A binder for this site on the NAD(+)--protein-arginine ADP-ribosyltransferase from Anabaena has a mixed chemical problem to solve. Exposed leucines and phenylalanines offer greasy surfaces to cover, but they lie among charged side chains and backbone groups that need hydrogen-bond partners once water is displaced. The binder here is a nanobody of 124 residues. Every structure and binding effect described is a computer prediction, not a measurement.

Target sequence: MTPTETTYTKMLAQLEDLSGIQWRGDTLGEKAINYYAFFFGSINENLREGIANIHVGFVCDFIANLPNFEGITYRGIRVDDLSVIYARYKPGNIITEKAFTSSSELKAVGEKFAGLVPDLSTLHDKRASVMFKIHSKTGKAISNYSGGYGRQKEVLFKPNSSFLVLDLSEHDDHIEIELEQI

Starting nanobody: QVQLVESGGGLVQPGGSLRLSCAASGFTVEYSYMGWFRQDPGKEREFVAALLGFGRSTAYADSVKGRFTISRDNAKNTLYLQMNNPKPEDTAVYYCARLLRFDRSSGYVEIDYWGQGTQVTVSS

The predicted pose of the binder on its target:
Amino acid sequence: MTPTETTYTKMLAQLEDLSGIQWRGDTLGEKAINYYAFFFGSINENLREGIANIHVGFVCDFIANLPNFEGITYRGIRVDDLSVIYARYKPGNIITEKAFTSSSELKAVGEKFAGLVPDLSTLHDKRASVMFKIHSKTGKAISNYSGGYGRQKEVLFKPNSSFLVLDLSEHDDHIEIELEQI
Amino acid sequence: QVQLVESGGGLVQPGGSLRLSCAASGFTVEYSYMGWFRQDPGKEREFVAALLGFGRSTAYADSVKGRFTISRDNAKNTLYLQMNNPKPEDTAVYYCARLLRFDRSSGYVEIDYWGQGTQVTVSS
């Protein structure tokens, strides 16, 4: 093992002890994906703020070896200010995301994260719902490595992935934005 | 074995202050997502505040922003909610929770452990 791999092995073992969560997988890359499945919020916030973390390298190295998923994926978010969405996601714009982009092969999973499914454990939140429909070219299907979350059929895009905005449409309860990975 | 025990609830005057505590055992608060929720009788629980892993960022319900502060003491393995300038509408049972997953950008939350709750009453 390299010095970095030795450090990460020890770190993951400490995190198991401290969190009470066991990282499933035979390799460091598989364990990094399983860790990401629980702590993606913190990892992605750090990436948006330009804060390096050791998990990112192991996740990226692992998914680089996976086959590309070509097809439609869905991602749900909620936003405070729709004017920001309209300015950013004009058809023809190119968006580059500093963080990982998590998405799902299942539209229902995207709707869950957009707050469009009322029976979920979600925050009571007045933000507007946004649904992304993403035409994936090199996204990576990671459901076999997500531990207990494989049913979410996650497709993951690496940091600094770029997307062309194809369309923005208004619906009664959400904004739908169609993206093509480029 | 994970346990969450809230304390510090009680009666408080409008404009006063109150600090809720949540003593955790069976895991380390610093390396977990943690949150506070509240519930009026006969209503659904509502989100109050969350502390994201490693204490780097927080999230607050709009109704409490600027008045309530979530924090932790790693040495005591304890989560806090500082309630400043409480209003009668803040009257509720307050619950500490461990968030197995949390995503601020969607508001998605998955809770695996709840405390038993502590009553806060803000006099009208």

Numbering runs sequentially along each chain, without an antibody scheme. At the start, the binder's CDR1 loop lies against target L15, L18 and F39, and its CDR2 meets target E45. Its CDR3 reaches across target F38, F40, F113 and L123. Each round mutates the working design, meaning the best so far, and is compared with it.

## Round 1: F27L

Binding to the target under F27L is predicted to improve. Binder F27, in CDR1, only grazes target L18 and S19, and the smaller leucine does the same. The contacts do not explain the gain. F27L enters the working design.

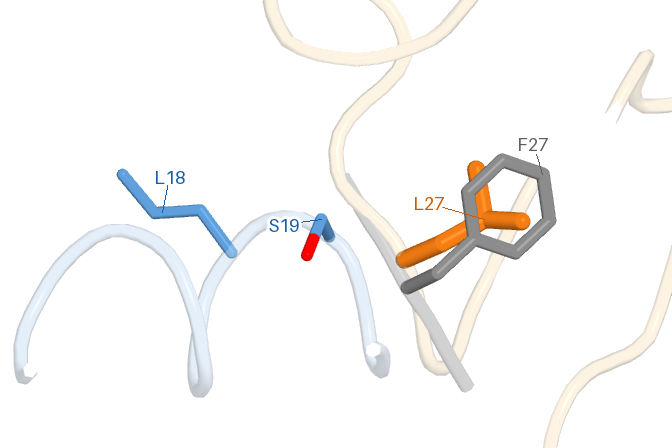
F27L near target L18 and S19, with the old side chain in gray, the new one in orange and target residues in blue. Only one of the repeated predictions is pictured each time, with dashes for its possible hydrogen bonds; the text counts only contacts that most of the models share.

## Round 2: Y33H+G107P

The computed outcome of Y33H+G107P is a gain in binding. In CDR1, Y33 packs against target F39 and S42 and hydrogen-bonds to their backbones. Histidine stays against F39 but bonds to the backbone of target F38.

In CDR3, G107 offers only a backbone hydrogen bond with target L123. Proline keeps it and adds packing against target R78, A114, T122, L123 and D125, while neighboring binder S106 gains a bond to the backbone of target F113. The ring may both fill space and stiffen the loop, but neither mutation is tested alone, so the credit cannot be divided. Both are carried forward.

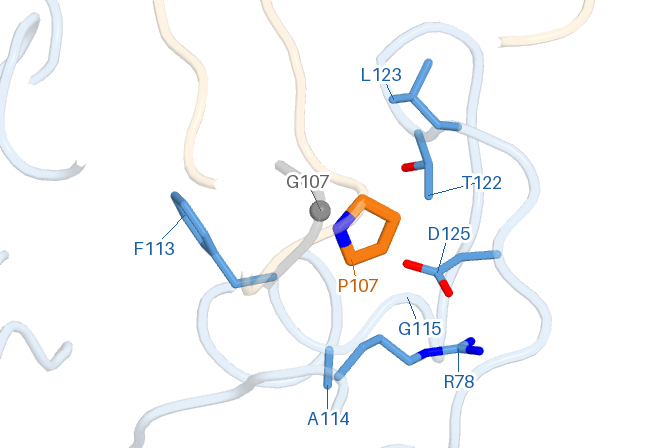
G107P among target R78, A114, T122, L123 and D125.

## Round 3: L52V+E110Y

L52V+E110Y in the binder is expected to lower affinity sharply. L52 in CDR2 rests on target G41, and E110 in CDR3 packs against and hydrogen-bonds to target Y149. Valine shortens the first side chain, while tyrosine replaces a charged acceptor with a bulky ring. No reliable binding arrangement emerges, so the new contacts are unknown. The pair is dropped.

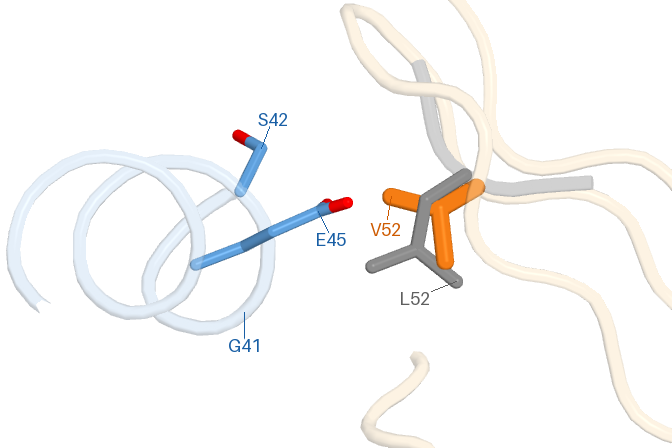
L52V beside target G41, S42 and E45.

## Round 4: S106N

The modelled complex bearing S106N is likely looser than with the working design. Binder S106 packs on target F113 and hydrogen-bonds to its backbone. Asparagine keeps the packing but loses the bond, perhaps because its longer amide cannot sit where the hydroxyl does. Binder P107 also slips off target A114 and D125, despite gaining F113. Serine stays.

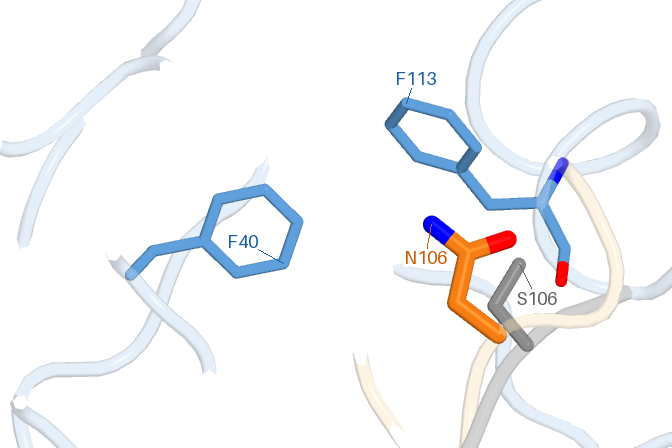
S106N with target F40 and F113.

## Round 5: H33G+S105G

The short version for H33G+S105G: much worse predicted binding. The mutations remove the binder's histidine from target F38 and F39, and the CDR3 serine side chain that packs on target I77. Two glycines may also make the loops more flexible. The complex cannot be modelled with confidence, and neither change is kept.

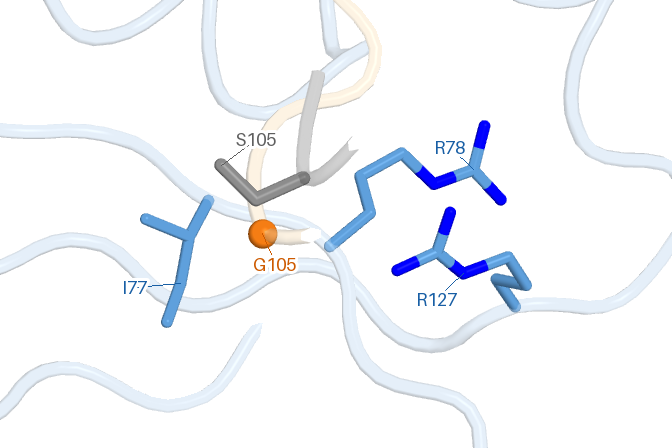
S105G near target I77, R78 and R127.

## Round 6: R104I+V109P

Binding under R104I+V109P is predicted to be impaired. In CDR3, isoleucine keeps the backbone hydrogen bond that R104 makes to target R127. V109 pairs its backbone with target S121 and packs on L123, whereas proline, which has no amide hydrogen to donate, loses that bond and only brushes L123. Binder S106 and P107 lose their hydrogen bonds too. A disturbed loop is a plausible cause, though either mutation could contribute. Both are discarded.

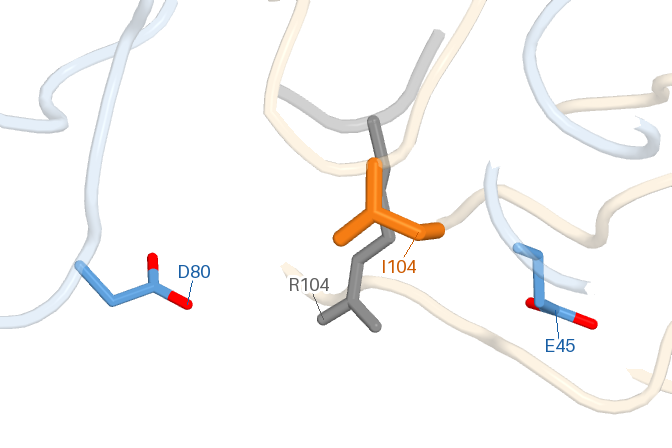
R104I with target E45 and D80.

## Round 7: L27S+F102L

The modelled outcome of L27S+F102L is a large loss of binding. Binder L27 has only glancing contact with target L18, as does F102 in CDR3 with target G41 and L123, yet the mutant finds no dependable placement. Such sparse contacts do not explain the result. One or both side chains may support the binder's own loops. The working design is unchanged.

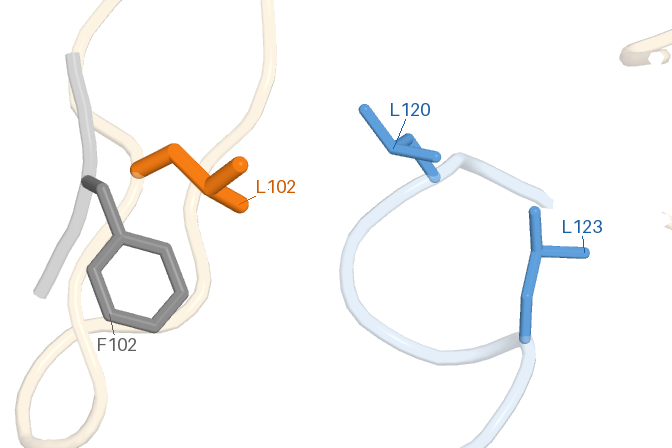
F102L near target L120 and L123.

## Round 8: H33N+S105G

H33N+S105G is expected to lower affinity greatly. Binder N33 still packs on target F39 but lacks histidine's bond to the F38 backbone. Binder G105 keeps the backbone pairing with target R78 but gives up the packing on I77. Binder R101 also loses its packing on target F38. S105G appears in round 5 as well, which makes it a suspect, but position 33 changes both times. The pair is set aside.

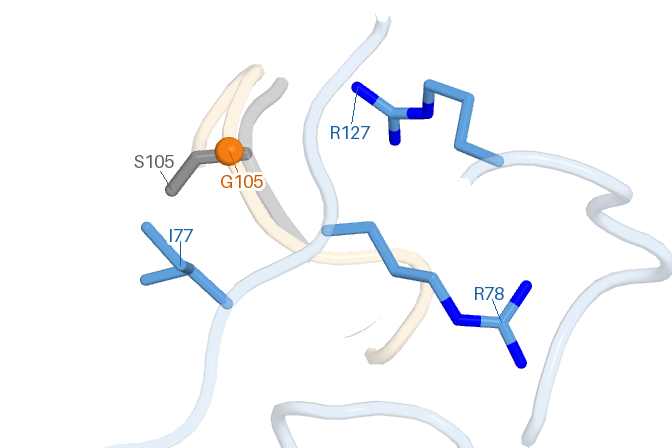
S105G alongside target I77, R78 and R127.

## Round 9: T28F

The modelled complex bearing T28F is likely no different in strength from the working design's. Threonine and phenylalanine at this CDR1 position both pack on target L18 and form a backbone-to-backbone hydrogen bond with it. That bond needs no particular side chain, which may explain the tolerance. T28F is not adopted in this round.

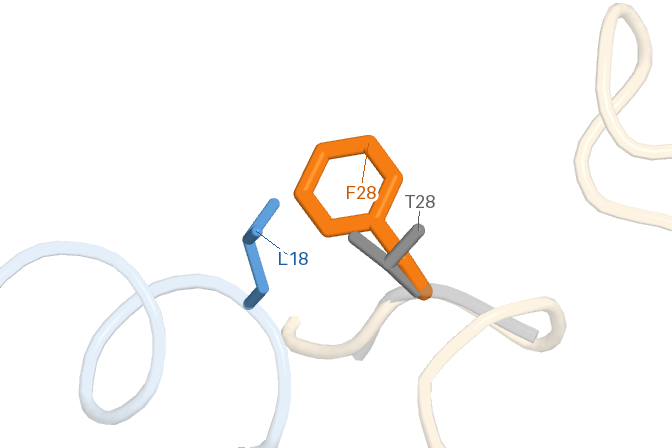
T28F beside target L18.

## Round 10: S106G

In short, S106G is predicted to bind much worse. Without the serine side chain, the binder loses both the hydrogen bond and the packing at target F113, and glycine only skims the nearby surface. Binder P107 and Y108 also lose contacts, with target D125 and S121. Asparagine keeps the packing and costs less, suggesting that serine contributes through both fit and bonding. It is retained.

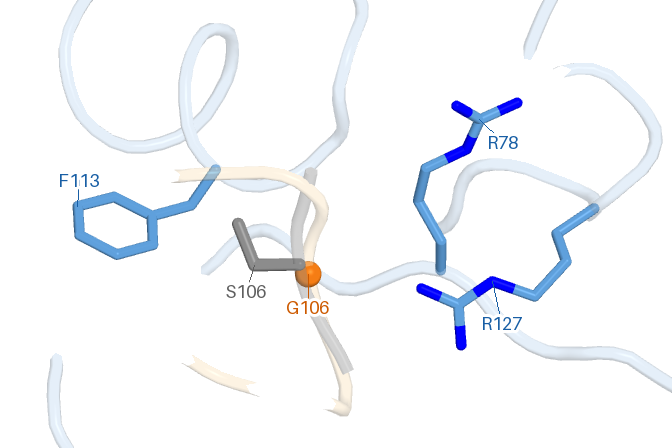
S106G near target R78, F113 and R127.

## Round 11: L27K+R101S

Binding under L27K+R101S is predicted to be severely impaired, with no trustworthy model of the complex. Binder R101, in CDR3, packs on target F38 and Y149 and hydrogen-bonds to Q152 and the backbone of A37. Serine is probably too short to do all this. However, lysine also puts a charge at binder position 27, close to target L18, so the cause is not isolated. Neither is kept.

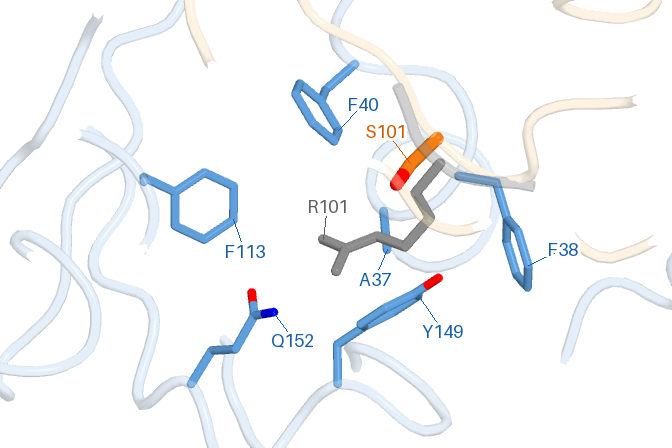
R101S among target A37, F38, F40, Y149 and Q152.

## Round 12: L52V+S106T

The predicted outcome of L52V+S106T is a steep loss of binding. Binder T106 preserves serine's hydrogen bond and packing at target F113, but V52 loses leucine's contact with target G41 and makes no stable replacement. Binder G53 and P107 lose backbone bonds to target S42 and L123. L52V recurs from round 3, hinting that leucine's reach matters, although threonine's extra methyl could also distort CDR3. Both are dropped.

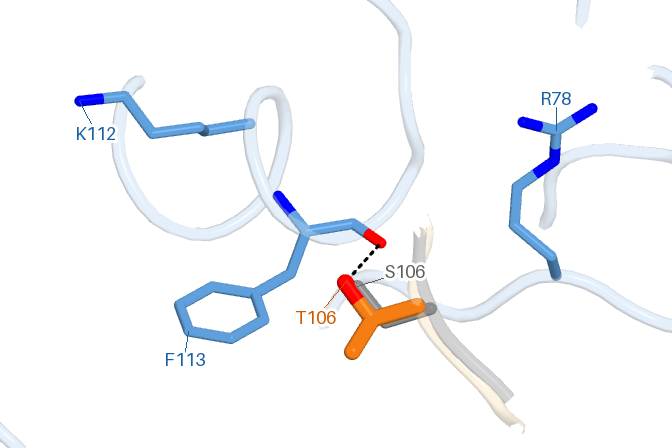
S106T with target R78, K112 and F113.

## Round 13: V109A

V109A is expected to lower affinity. Alanine keeps the binder's backbone bond with target S121 but no longer packs on L123. Framework residue F37 of the binder loses L123 too, and binder S106 loses its bond to target F113. A new salt bridge from binder R104 to target D80 does not make up the difference. Covering L123 seems to matter, and valine stays.

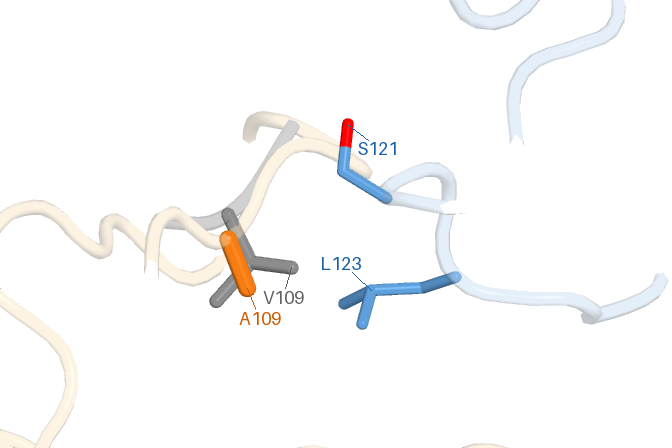
V109A beside target S121 and L123.

## Round 14: T28F+F54L

The modelled complex bearing T28F+F54L is likely tighter than with the working design. Binder F28 keeps threonine's contacts with target L18. In CDR2, F54 packs on target L15, Y35 and F39, while leucine reaches only F39. Meanwhile, binder Y31 regains a contact with target L15 that was lost in round 2, and binder L52 extends its packing to target S42 and E45.

The smaller side chain may let its neighbors settle more closely. Since T28F alone is neutral in round 9, the gain probably comes from F54L or from the combination. Both join the working design.

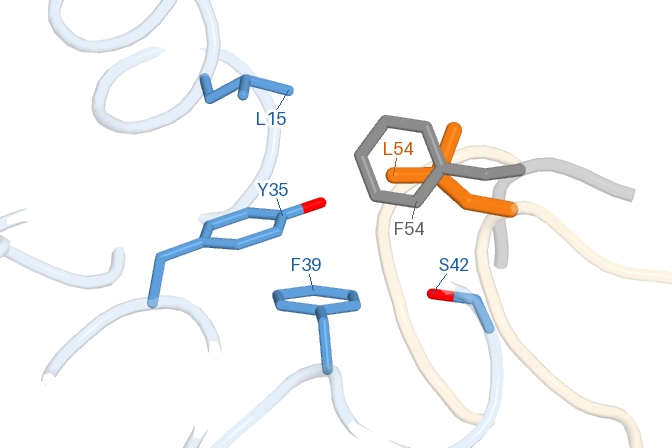
F54L with target L15, Y35, F39 and S42.

## Round 15: Y31L+V109N

The short version for Y31L+V109N: binding is predicted to be far weaker. Binder Y31 covers target L15 and L18, and V109 packs on target S121 and L123. Leucine offers less surface than the aromatic ring, and asparagine brings a polar amide to a greasy contact. Either could be costly, but there is no credible binding geometry to examine. The pair is discarded.

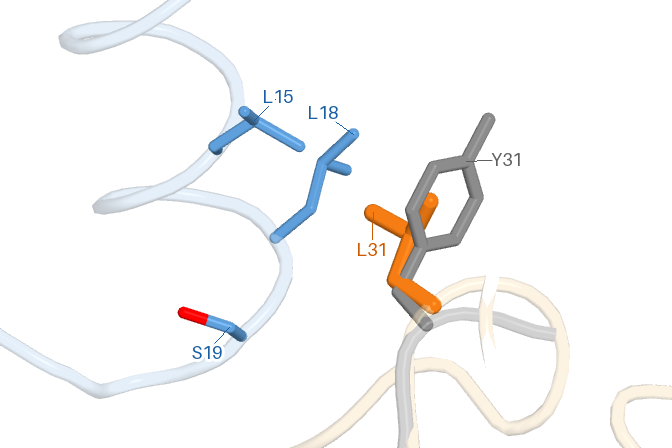
Y31L near target L15, L18 and S19.

## Round 16: R56S

Binding under R56S is predicted to be preserved. In the working design, this CDR2 arginine hydrogen-bonds to target E45 through its own backbone, and serine does likewise. The positive charge therefore seems dispensable, even beside a glutamate. With no gain, R56 remains.

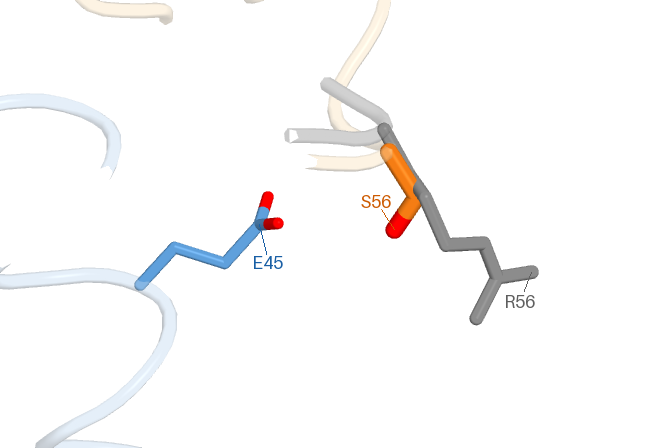
R56S beside target E45.

## Round 17: Y108V

The computed outcome of Y108V is no real change in binding. Valine packs on target K112 and F113, just as the CDR3 tyrosine does, so a modest nonpolar surface appears sufficient. Y108 stays.

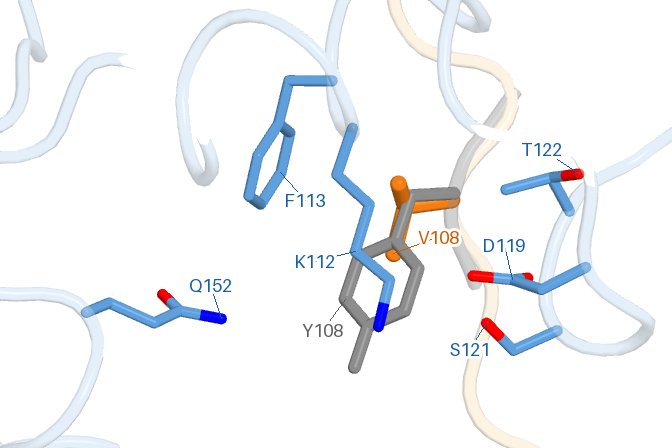
Y108V with target K112, F113, S121 and Q152.

## What this target wants

The best design overall comes from round 14 and carries F27L+T28F+Y33H+F54L+G107P. It is predicted to bind far better than the starting nanobody, and its interface is modelled with confidence.

Final nanobody: QVQLVESGGGLVQPGGSLRLSCAASGLFVEYSHMGWFRQDPGKEREFVAALLGLGRSTAYADSVKGRFTISRDNAKNTLYLQMNNPKPEDTAVYYCARLLRFDRSSPYVEIDYWGQGTQVTVSS

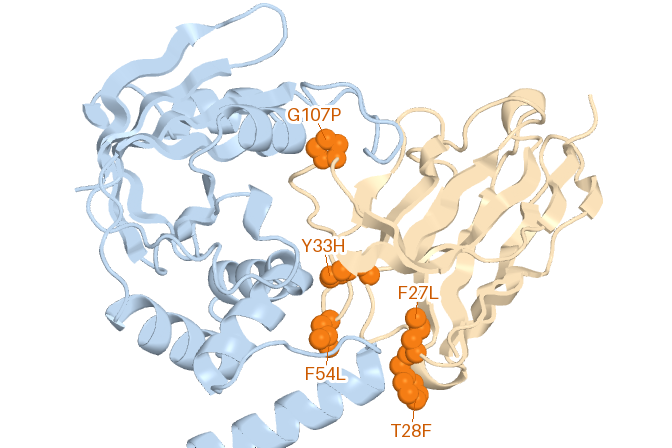
The whole final complex, with the target in pale blue, the binder in pale orange and side chains that differ from the start as orange spheres.

The predictions favor a closely fitted CDR3. The clearest evidence, from single mutations, supports serine at binder position 106, bonded to the backbone of target F113, and a nonpolar side chain such as valine at 109 to cover target L123. Combined mutations support proline at 107 against the same target loop, serine at 105 by target I77, and a long hydrogen-bonding arginine at 101 between target F38 and Y149.

Outside CDR3, again on evidence from combinations, the models favor binder Y31 over target L15 and L18, H33 at target F38 and F39, and leucines at binder positions 52 and 54. Leucine at binder position 27 is favored as a single mutation. Binder positions 28, 56 and 108 each tolerate a very different side chain that keeps their contacts.

The predictions argue against glycine or asparagine at binder position 106 and against trimming 109 to alanine. More tentatively, they disfavor glycine at 105, valine at 52 and proline at 109, where the backbone bond to target S121 is lost.